Student: What surface does this minibinder cover on its target, the bacterial motility quorum-sensing regulator?

The target sequence is: MEKRKPTYDLGSFQDAARRGEVAVTRTAAQAAQRLGFDYDGMMAVIESMNRRHFYKSMTAYADNAAWQDVYHVPTSAGILYVKFMAGRISAFDLLSFKEK

The starting binder is: NMTDEEREIYLVALIKELEAKLVALAALVKGLAAEYKRTGSTVVRDQLHAARRADKKTKFQLALAEEQLANARARIRNELSN

The predicted pose of the binder on its target:
């Protein structure tokens, strides 16, 4: 399912990045590394995000609490597909960090 | 110029170092979280945030090292097959 309105507050995601409360999945970390981003670079991209970059919110079937927000973020490495959701342990999980 | 065999040895050692650092960081975060809960100290809060960032950065470095090790091992395996 998809919708054109964010599920999560972007400022809250950006604050979590500053506080070390964004967990990066192994997949997102490895994709980011292939683009030349280290951890601090990924957090800097998150901190640069703007509401105008919002693309969609999406969910896996059968759980509306599992909404994922997608942003298309301009960076020096091109436009990135950045996807995140509420985390179970950290405030947020960064699920995707890859070329659009 | 490092060979893939030398790279494997280096990466195995690095991964062990990063894993040990994560154990230490987990203990540090736990202690700082408890202290912040007891005191509300802004100094302890800032230390907690820094420790959480260090934990996440170290996990990122570990994921990178694991991918590099897998790649080096795949190259060694291909050389033995050829």

Tutor: Its second helix lies across a patch running from the target's Gly20 loop, past Tyr39 and acidic Asp40, to the helix bearing Gln30 and Gln33. All structures and mutation effects here are computed predictions, not measurements. Each candidate is compared with the best binder so far, the reference.

Student: Which ranks higher, the start or a candidate with glutamate in place of His49, histidine in place of Phe60 and glutamine in place of Glu67?

Tutor: The start is predicted to bind far more strongly. Its Phe60 nestles among target Ala29, Asp38, Tyr39 and Met42, while His49 meets target Arg19 and Glu67 meets target Gln30. The candidate has no reliable pose, so its contacts are unknown and no single mutation takes the blame.

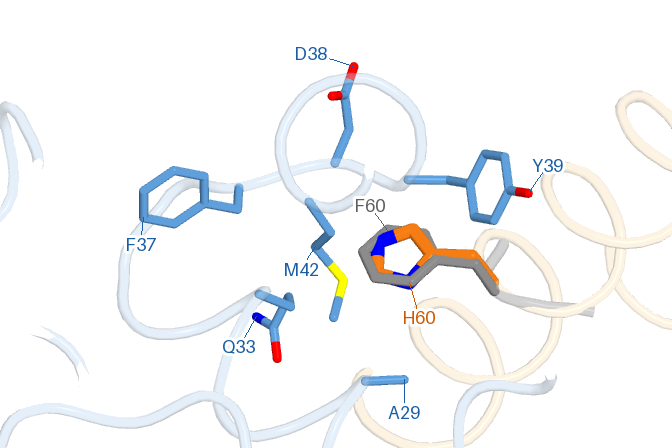
Histidine (orange) in place of Phe60 (gray), overlaid near target Ala29, Tyr39 and Met42 (blue). Each close-up shows one of several predicted models, with close polar atoms joined by dashes; the text counts only contacts that most of the models share.

Student: How does phenylalanine in place of Leu64 change engagement?

Tutor: It sharply weakens predicted engagement. Leucine rests against target Gln33, whereas the candidate cannot be placed with confidence. The larger, rigid ring may not fit there.

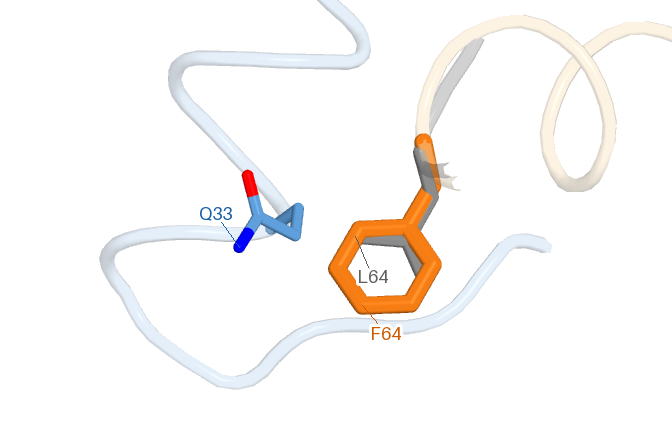
Phenylalanine in place of Leu64, overlaid beside target Gln33.

Student: Does a candidate with glutamate in place of His49, aspartate in place of Arg52 and tyrosine in place of Phe60 outperform the reference?

Tutor: No, it is predicted to fall far short, with no dependable pose. Arg52 forms a salt bridge with target Glu21, which aspartate could repel. Tyrosine also adds a hydroxyl to a closely surrounded ring, but these effects cannot be separated.

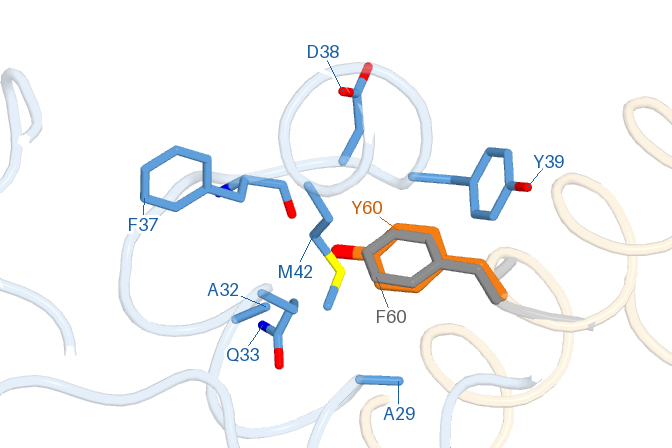
Tyrosine in place of Phe60, overlaid near target Ala29, Tyr39 and Met42.

Student: How does glycine in place of Glu79 rank?

Tutor: The candidate appears stronger in the predictions and becomes the reference. Neither residue at this loop position keeps contact with the target, but binder Glu66 gains a salt bridge to target Arg26. That may account for the gain, though the contacts do not show how glycine brings it about.

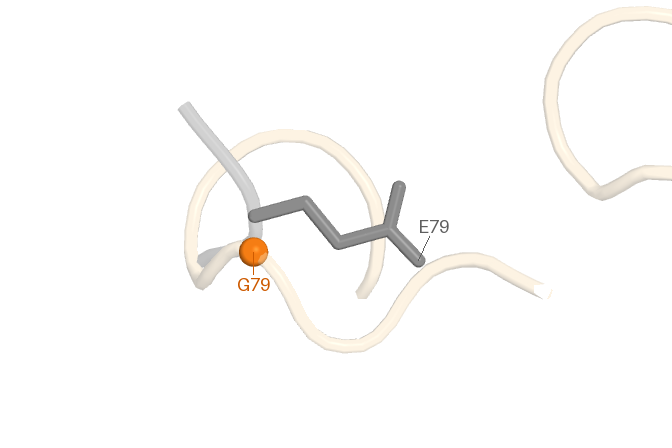
Glycine in place of Glu79, overlaid with no target residue nearby.

Student: What happens with arginine in place of Lys57, histidine in place of Leu64 and asparagine in place of Glu66?

Tutor: Modelled engagement weakens greatly, and the placement becomes uncertain. Lys57 lies against target Tyr39 and pairs with target Asp40, while Leu64 now touches target Ala29 and Gln33. The replacements may disturb that fit, and neutral asparagine cannot keep the salt bridge to target Arg26.

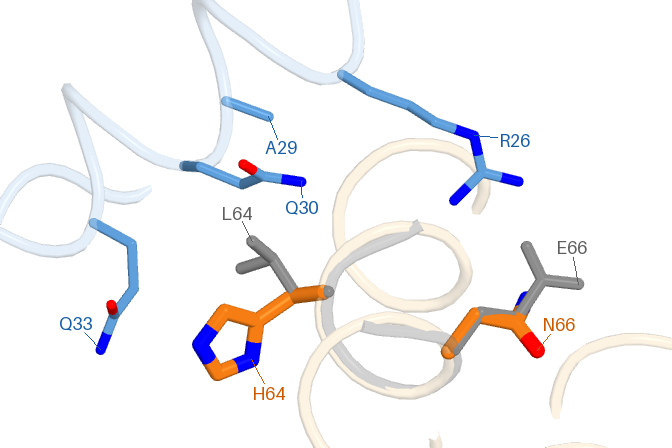
Histidine and asparagine in place of Leu64 and Glu66, overlaid near target Arg26 and Gln33.

Student: Does leucine in place of Lys56 beat the reference?

Tutor: No, it is expected to bind far more weakly, and no clear pose emerges. Lysine hydrogen-bonds to the target's Gly20 backbone and lies along its Val22, Ala23 and Tyr39. Leucine offers hydrocarbon but no donor, suggesting that lysine's reach and polar tip matter.

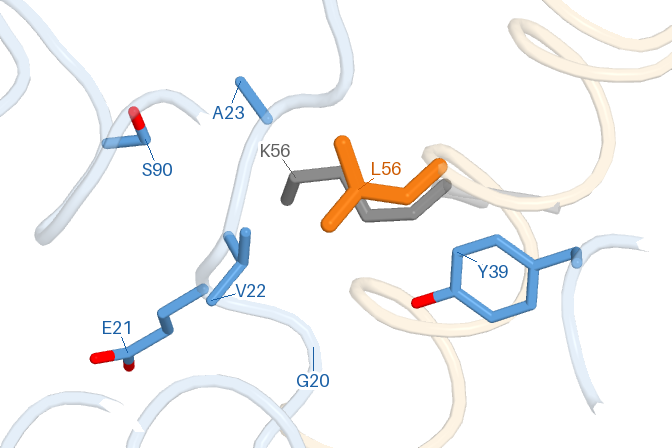
Leucine in place of Lys56, near target Gly20, Val22, Ala23 and Tyr39.

Student: Where does threonine in place of Arg53 rank?

Tutor: Far below the reference in predicted binding. Arginine hydrogen-bonds to the target's Ala17 backbone, touches its Gly20 and forms a salt bridge with its Asp40. Short, neutral threonine probably cannot span those partners, and the candidate finds no settled position.

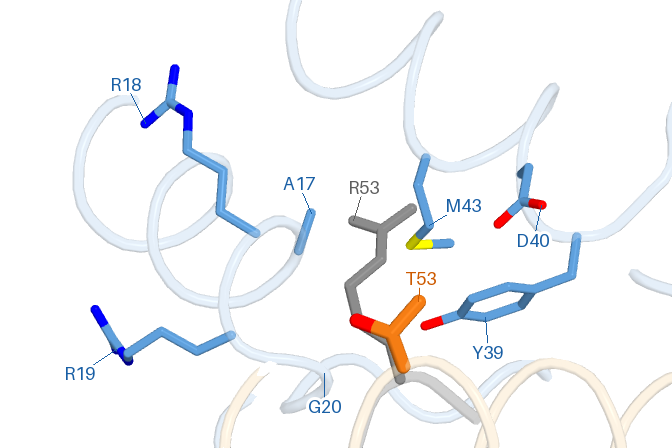
Threonine in place of Arg53, overlaid near target Ala17, Gly20 and Asp40.

Student: How does engagement respond to glutamine in place of Arg52 and arginine in place of both Lys56 and Glu67?

Tutor: It drops steeply in the prediction, leaving no trustworthy pose. Glutamine gives up the charge that pairs with target Glu21, arginine may be too broad for lysine's niche by target Gly20, and the charge beside target Gln30 reverses. Any of these could contribute.

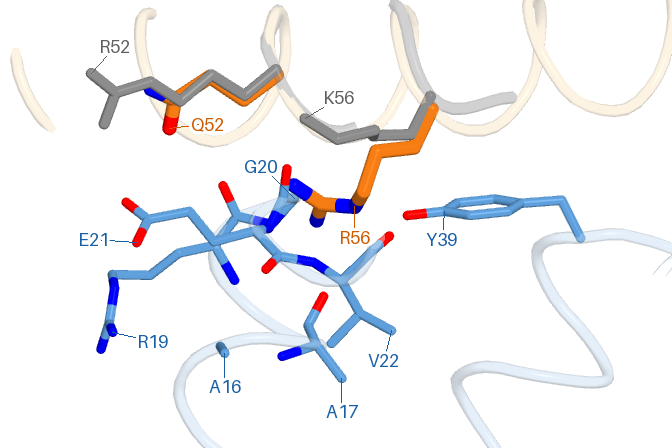
Glutamine and arginine in place of Arg52 and Lys56, overlaid near target Gly20, Glu21 and Tyr39.

Student: Is it an improvement to put tryptophan in place of His49, alanine in place of Lys57 and asparagine in place of Leu64?

Tutor: No, computed binding is much poorer and the arrangement unresolved. Alanine cannot pair with target Asp40 as lysine does. Tryptophan adds bulk by target Arg19, and polar asparagine may pack less well than leucine against target Ala29 and Gln33.

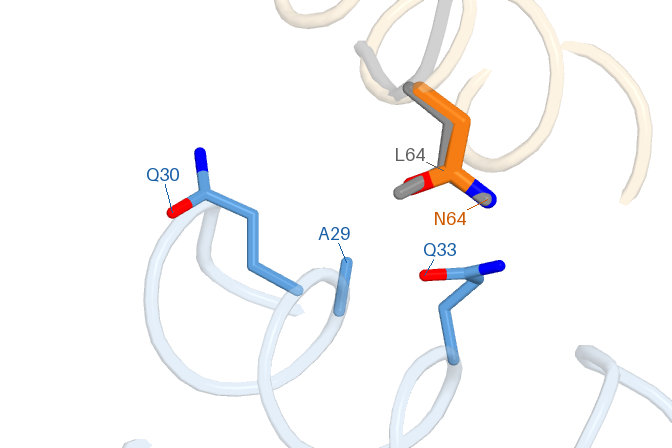
Asparagine in place of Leu64, overlaid near target Ala29, Gln30 and Gln33.

Student: Rank tryptophan in place of Lys57, isoleucine in place of Phe60 and phenylalanine in place of Leu64 against the reference.

Tutor: The reference is predicted to bind far more strongly. Its Phe60, which now also reaches target Val24, offers a flat face that isoleucine lacks, and its Lys57 supplies a charge that tryptophan lacks. The candidate docks unconvincingly, as happens with phenylalanine alone at position 64.

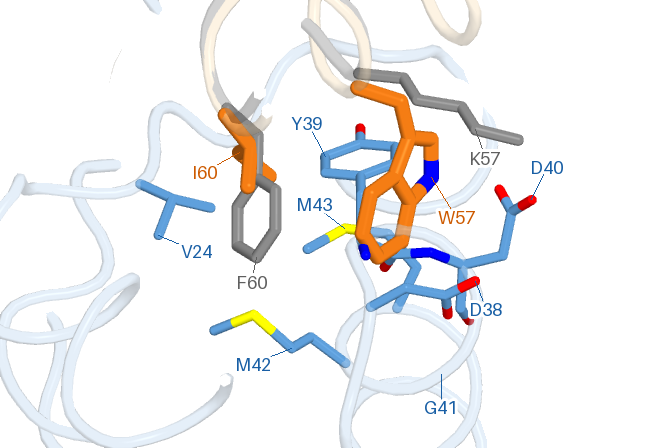
Tryptophan and isoleucine in place of Lys57 and Phe60, overlaid near target Tyr39, Asp40 and Met42.

Student: What is the effect of glutamate in place of Lys57, tyrosine in place of Phe60 and threonine in place of Ala63?

Tutor: Predicted engagement is much weaker, with no credible pose. Glutamate would face the like charge of target Asp40, a plausible penalty. Ala63 only grazes target Arg26, and the separate effects of threonine and tyrosine are unknown.

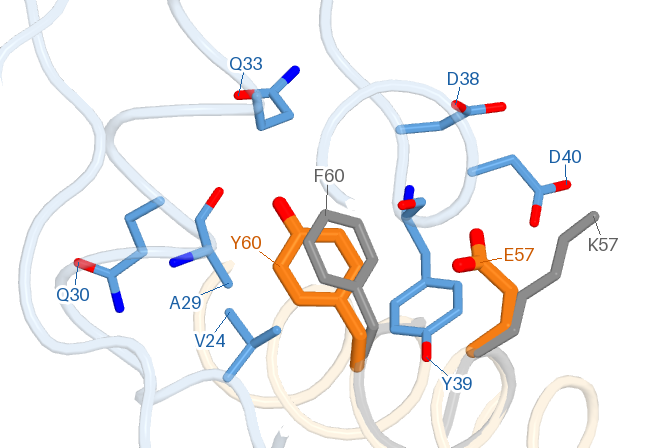
Glutamate and tyrosine in place of Lys57 and Phe60, overlaid near target Ala29, Tyr39 and Asp40.

Student: Does tyrosine in place of Lys56 outperform the reference?

Tutor: No, it underperforms heavily in the prediction and cannot be placed reliably. Tyrosine can donate a hydrogen bond, but its ring probably cannot follow lysine's path to the target's Gly20 backbone. Together with leucine's result, this suggests a need for a slender, flexible, positive side chain.

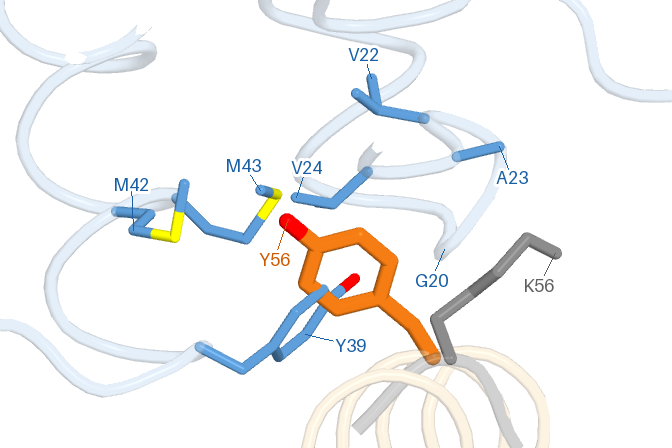
Tyrosine in place of Lys56, overlaid near target Gly20, Val22 and Tyr39.

Student: Which is stronger, the reference or asparagine in place of Arg53?

Tutor: The reference, by a wide predicted margin, and the candidate's pose is doubtful. Like threonine, asparagine is polar but short and uncharged, so polarity alone seems insufficient to link target Ala17 and Asp40.

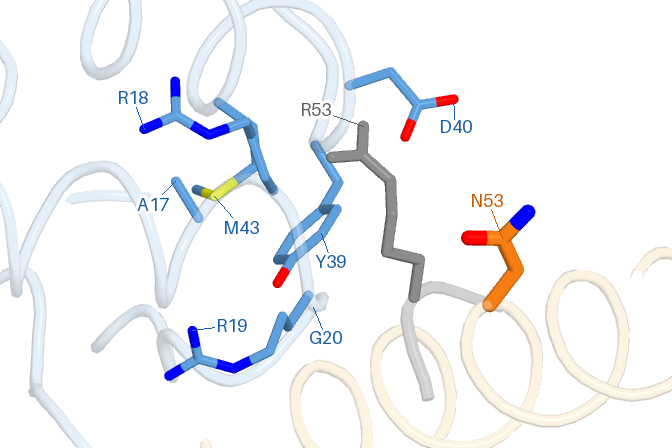
Asparagine in place of Arg53, near target Ala17, Gly20 and Asp40.

Student: How do serine in place of Thr42, lysine in place of Gln47 and valine in place of Leu64 change engagement?

Tutor: They greatly strengthen predicted engagement, and all three join Gly79 in the new reference. Positions 42 and 47 make no lasting target contact before or after. Valine keeps leucine's contact with target Gln33 but not Ala29, and binder Phe60 leaves target Val24. A compact side chain may seat the helix better, but the contacts do not explain the gain, and valine is not tested alone.

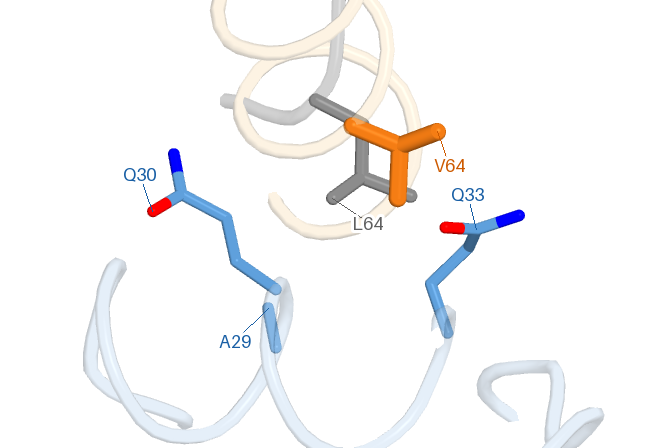
Valine in place of Leu64, near target Ala29, Gln30 and Gln33.

Student: Does the binder do better with serine in place of Ala24, glutamine in place of Lys47 and aspartate in place of Glu67?

Tutor: No, predicted performance is on par, so the reference stays. There, Glu67 touches target Gln30 and now pairs with target Arg34. Shorter aspartate keeps the Gln30 contact but loses the salt bridge, which therefore seems dispensable. Binder positions 24 and 47 stay off the interface.

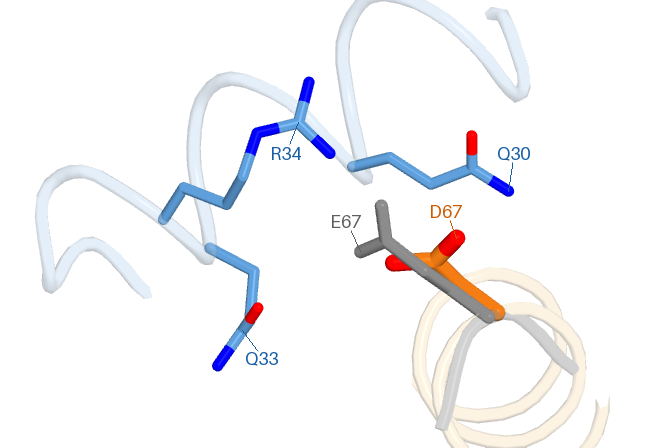
Aspartate in place of Glu67, near target Gln30, Gln33 and Arg34.

Student: How does a candidate rank with leucine in place of Arg7, valine in place of Ala27 and glutamine in place of Asn82?

Tutor: It looks equivalent in predicted binding and is not kept. These positions lie in the binder's first helix and tail, where neither old nor new residues steadily touch the target.

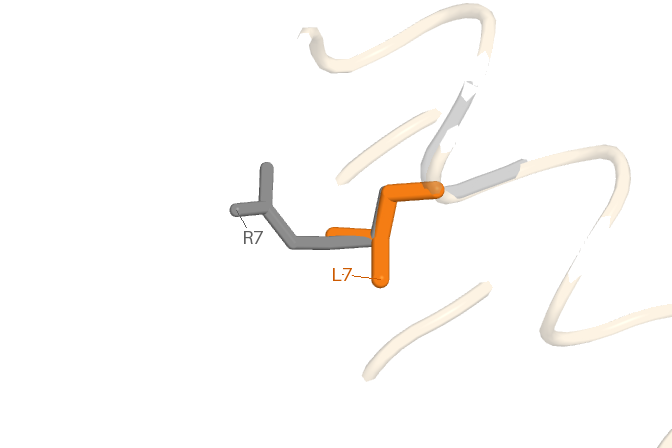
Leucine in place of Arg7, with no target residue nearby.

Student: What does glutamine in place of Lys47 do alone?

Tutor: It leaves modelled engagement about unchanged, so lysine stays. Neither residue holds a target contact. This reversal suggests that the earlier gain comes from binder Val64, Ser42 or both, with valine likelier because it meets the target.

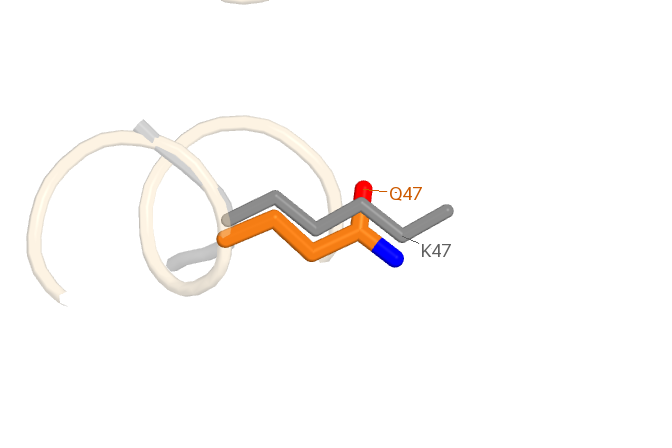
Glutamine in place of Lys47, with no target residue nearby.

Student: Do valine in place of Lys57, alanine in place of Phe60 and glutamine in place of Val64 improve on the reference?

Tutor: No, expected binding is far weaker, without a well-defined pose. The mutations remove the charge facing target Asp40 and the ring against target Tyr39 and Met42, and put a longer, polar group by target Gln33. Each could play a part.

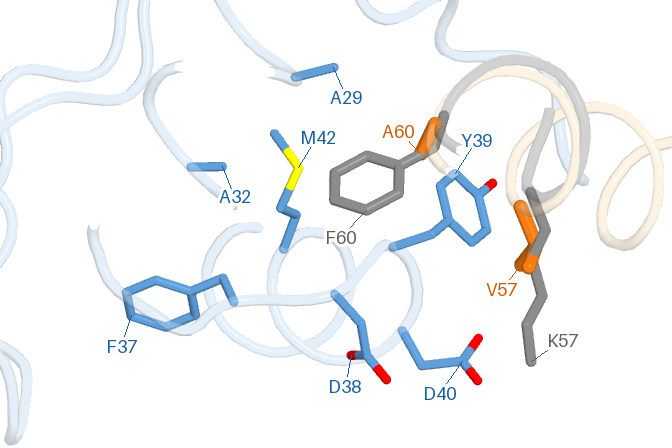
Valine and alanine in place of Lys57 and Phe60, overlaid near target Tyr39, Asp40 and Met42.

Student: Rank alanine in place of His49, isoleucine in place of Arg52 and lysine in place of Arg53 against the reference.

Tutor: The reference is predicted to bind much more strongly, and the candidate's placement is unclear. Alanine offers less surface to target Arg19, and isoleucine cannot form a salt bridge with target Glu21. Lysine keeps arginine's charge but may not reach target Ala17 and Asp40 together, though its effect is not isolated.

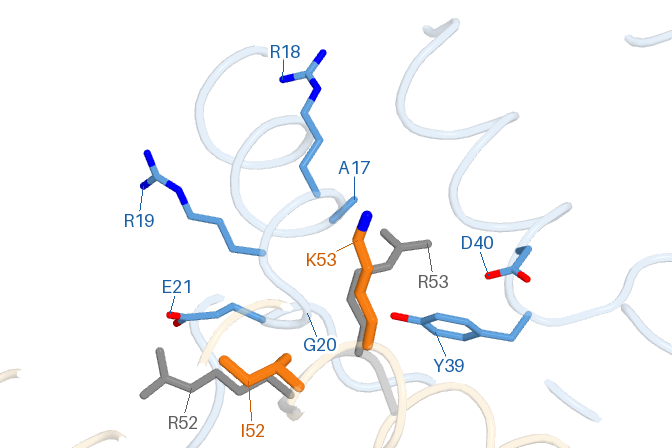
Isoleucine and lysine in place of Arg52 and Arg53, overlaid near target Ala17, Glu21 and Asp40.

Student: Which design is best overall?

Tutor: The one with serine in place of Thr42, lysine in place of Gln47, valine in place of Leu64 and glycine in place of Glu79. Its predicted binding ranks far above the start's, with a confidently modelled interface.

Its sequence is: NMTDEEREIYLVALIKELEAKLVALAALVKGLAAEYKRTGSSVVRDKLHAARRADKKTKFQLAVAEEQLANARARIRNGLSN

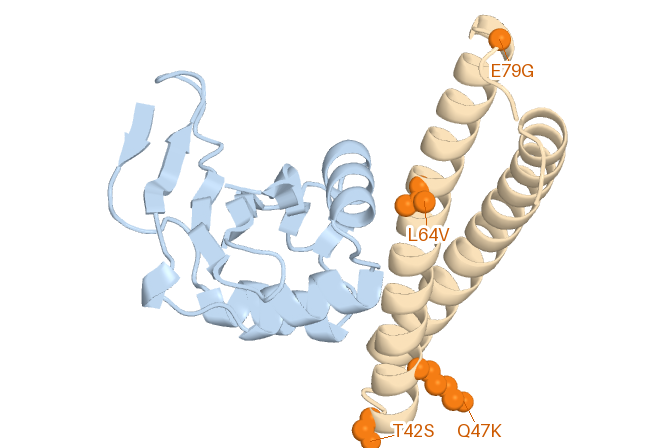
The whole complex, with the target pale blue, the binder pale orange and side chains differing from the start as orange spheres.

Student: So what does this target want from a binder?

Tutor: The predictions favor a helix with long, positive side chains facing the target's Gly20 loop and nearby acids. Single mutations make the clearest case for Arg53, linking target Ala17 and Asp40, and Lys56, reaching the target's Gly20 backbone. Combined mutations give less direct support to His49 against target Arg19, Arg52 and Lys57 paired with target Glu21 and Asp40, and Phe60 against target Tyr39 and Met42.

Farther along, they favor compact, nonpolar Val64 beside target Gln33. Small Ala63 rests on target Arg26 and makes a backbone hydrogen bond to target Gln30, while Glu66 and Glu67 pair with target Arg26 and Arg34, the latter pairing apparently optional. They disfavor shortening or neutralizing the basic cluster, adding acids to it, or putting an aromatic ring at binder position 56 or 64, and every candidate that replaces Phe60 fares far worse.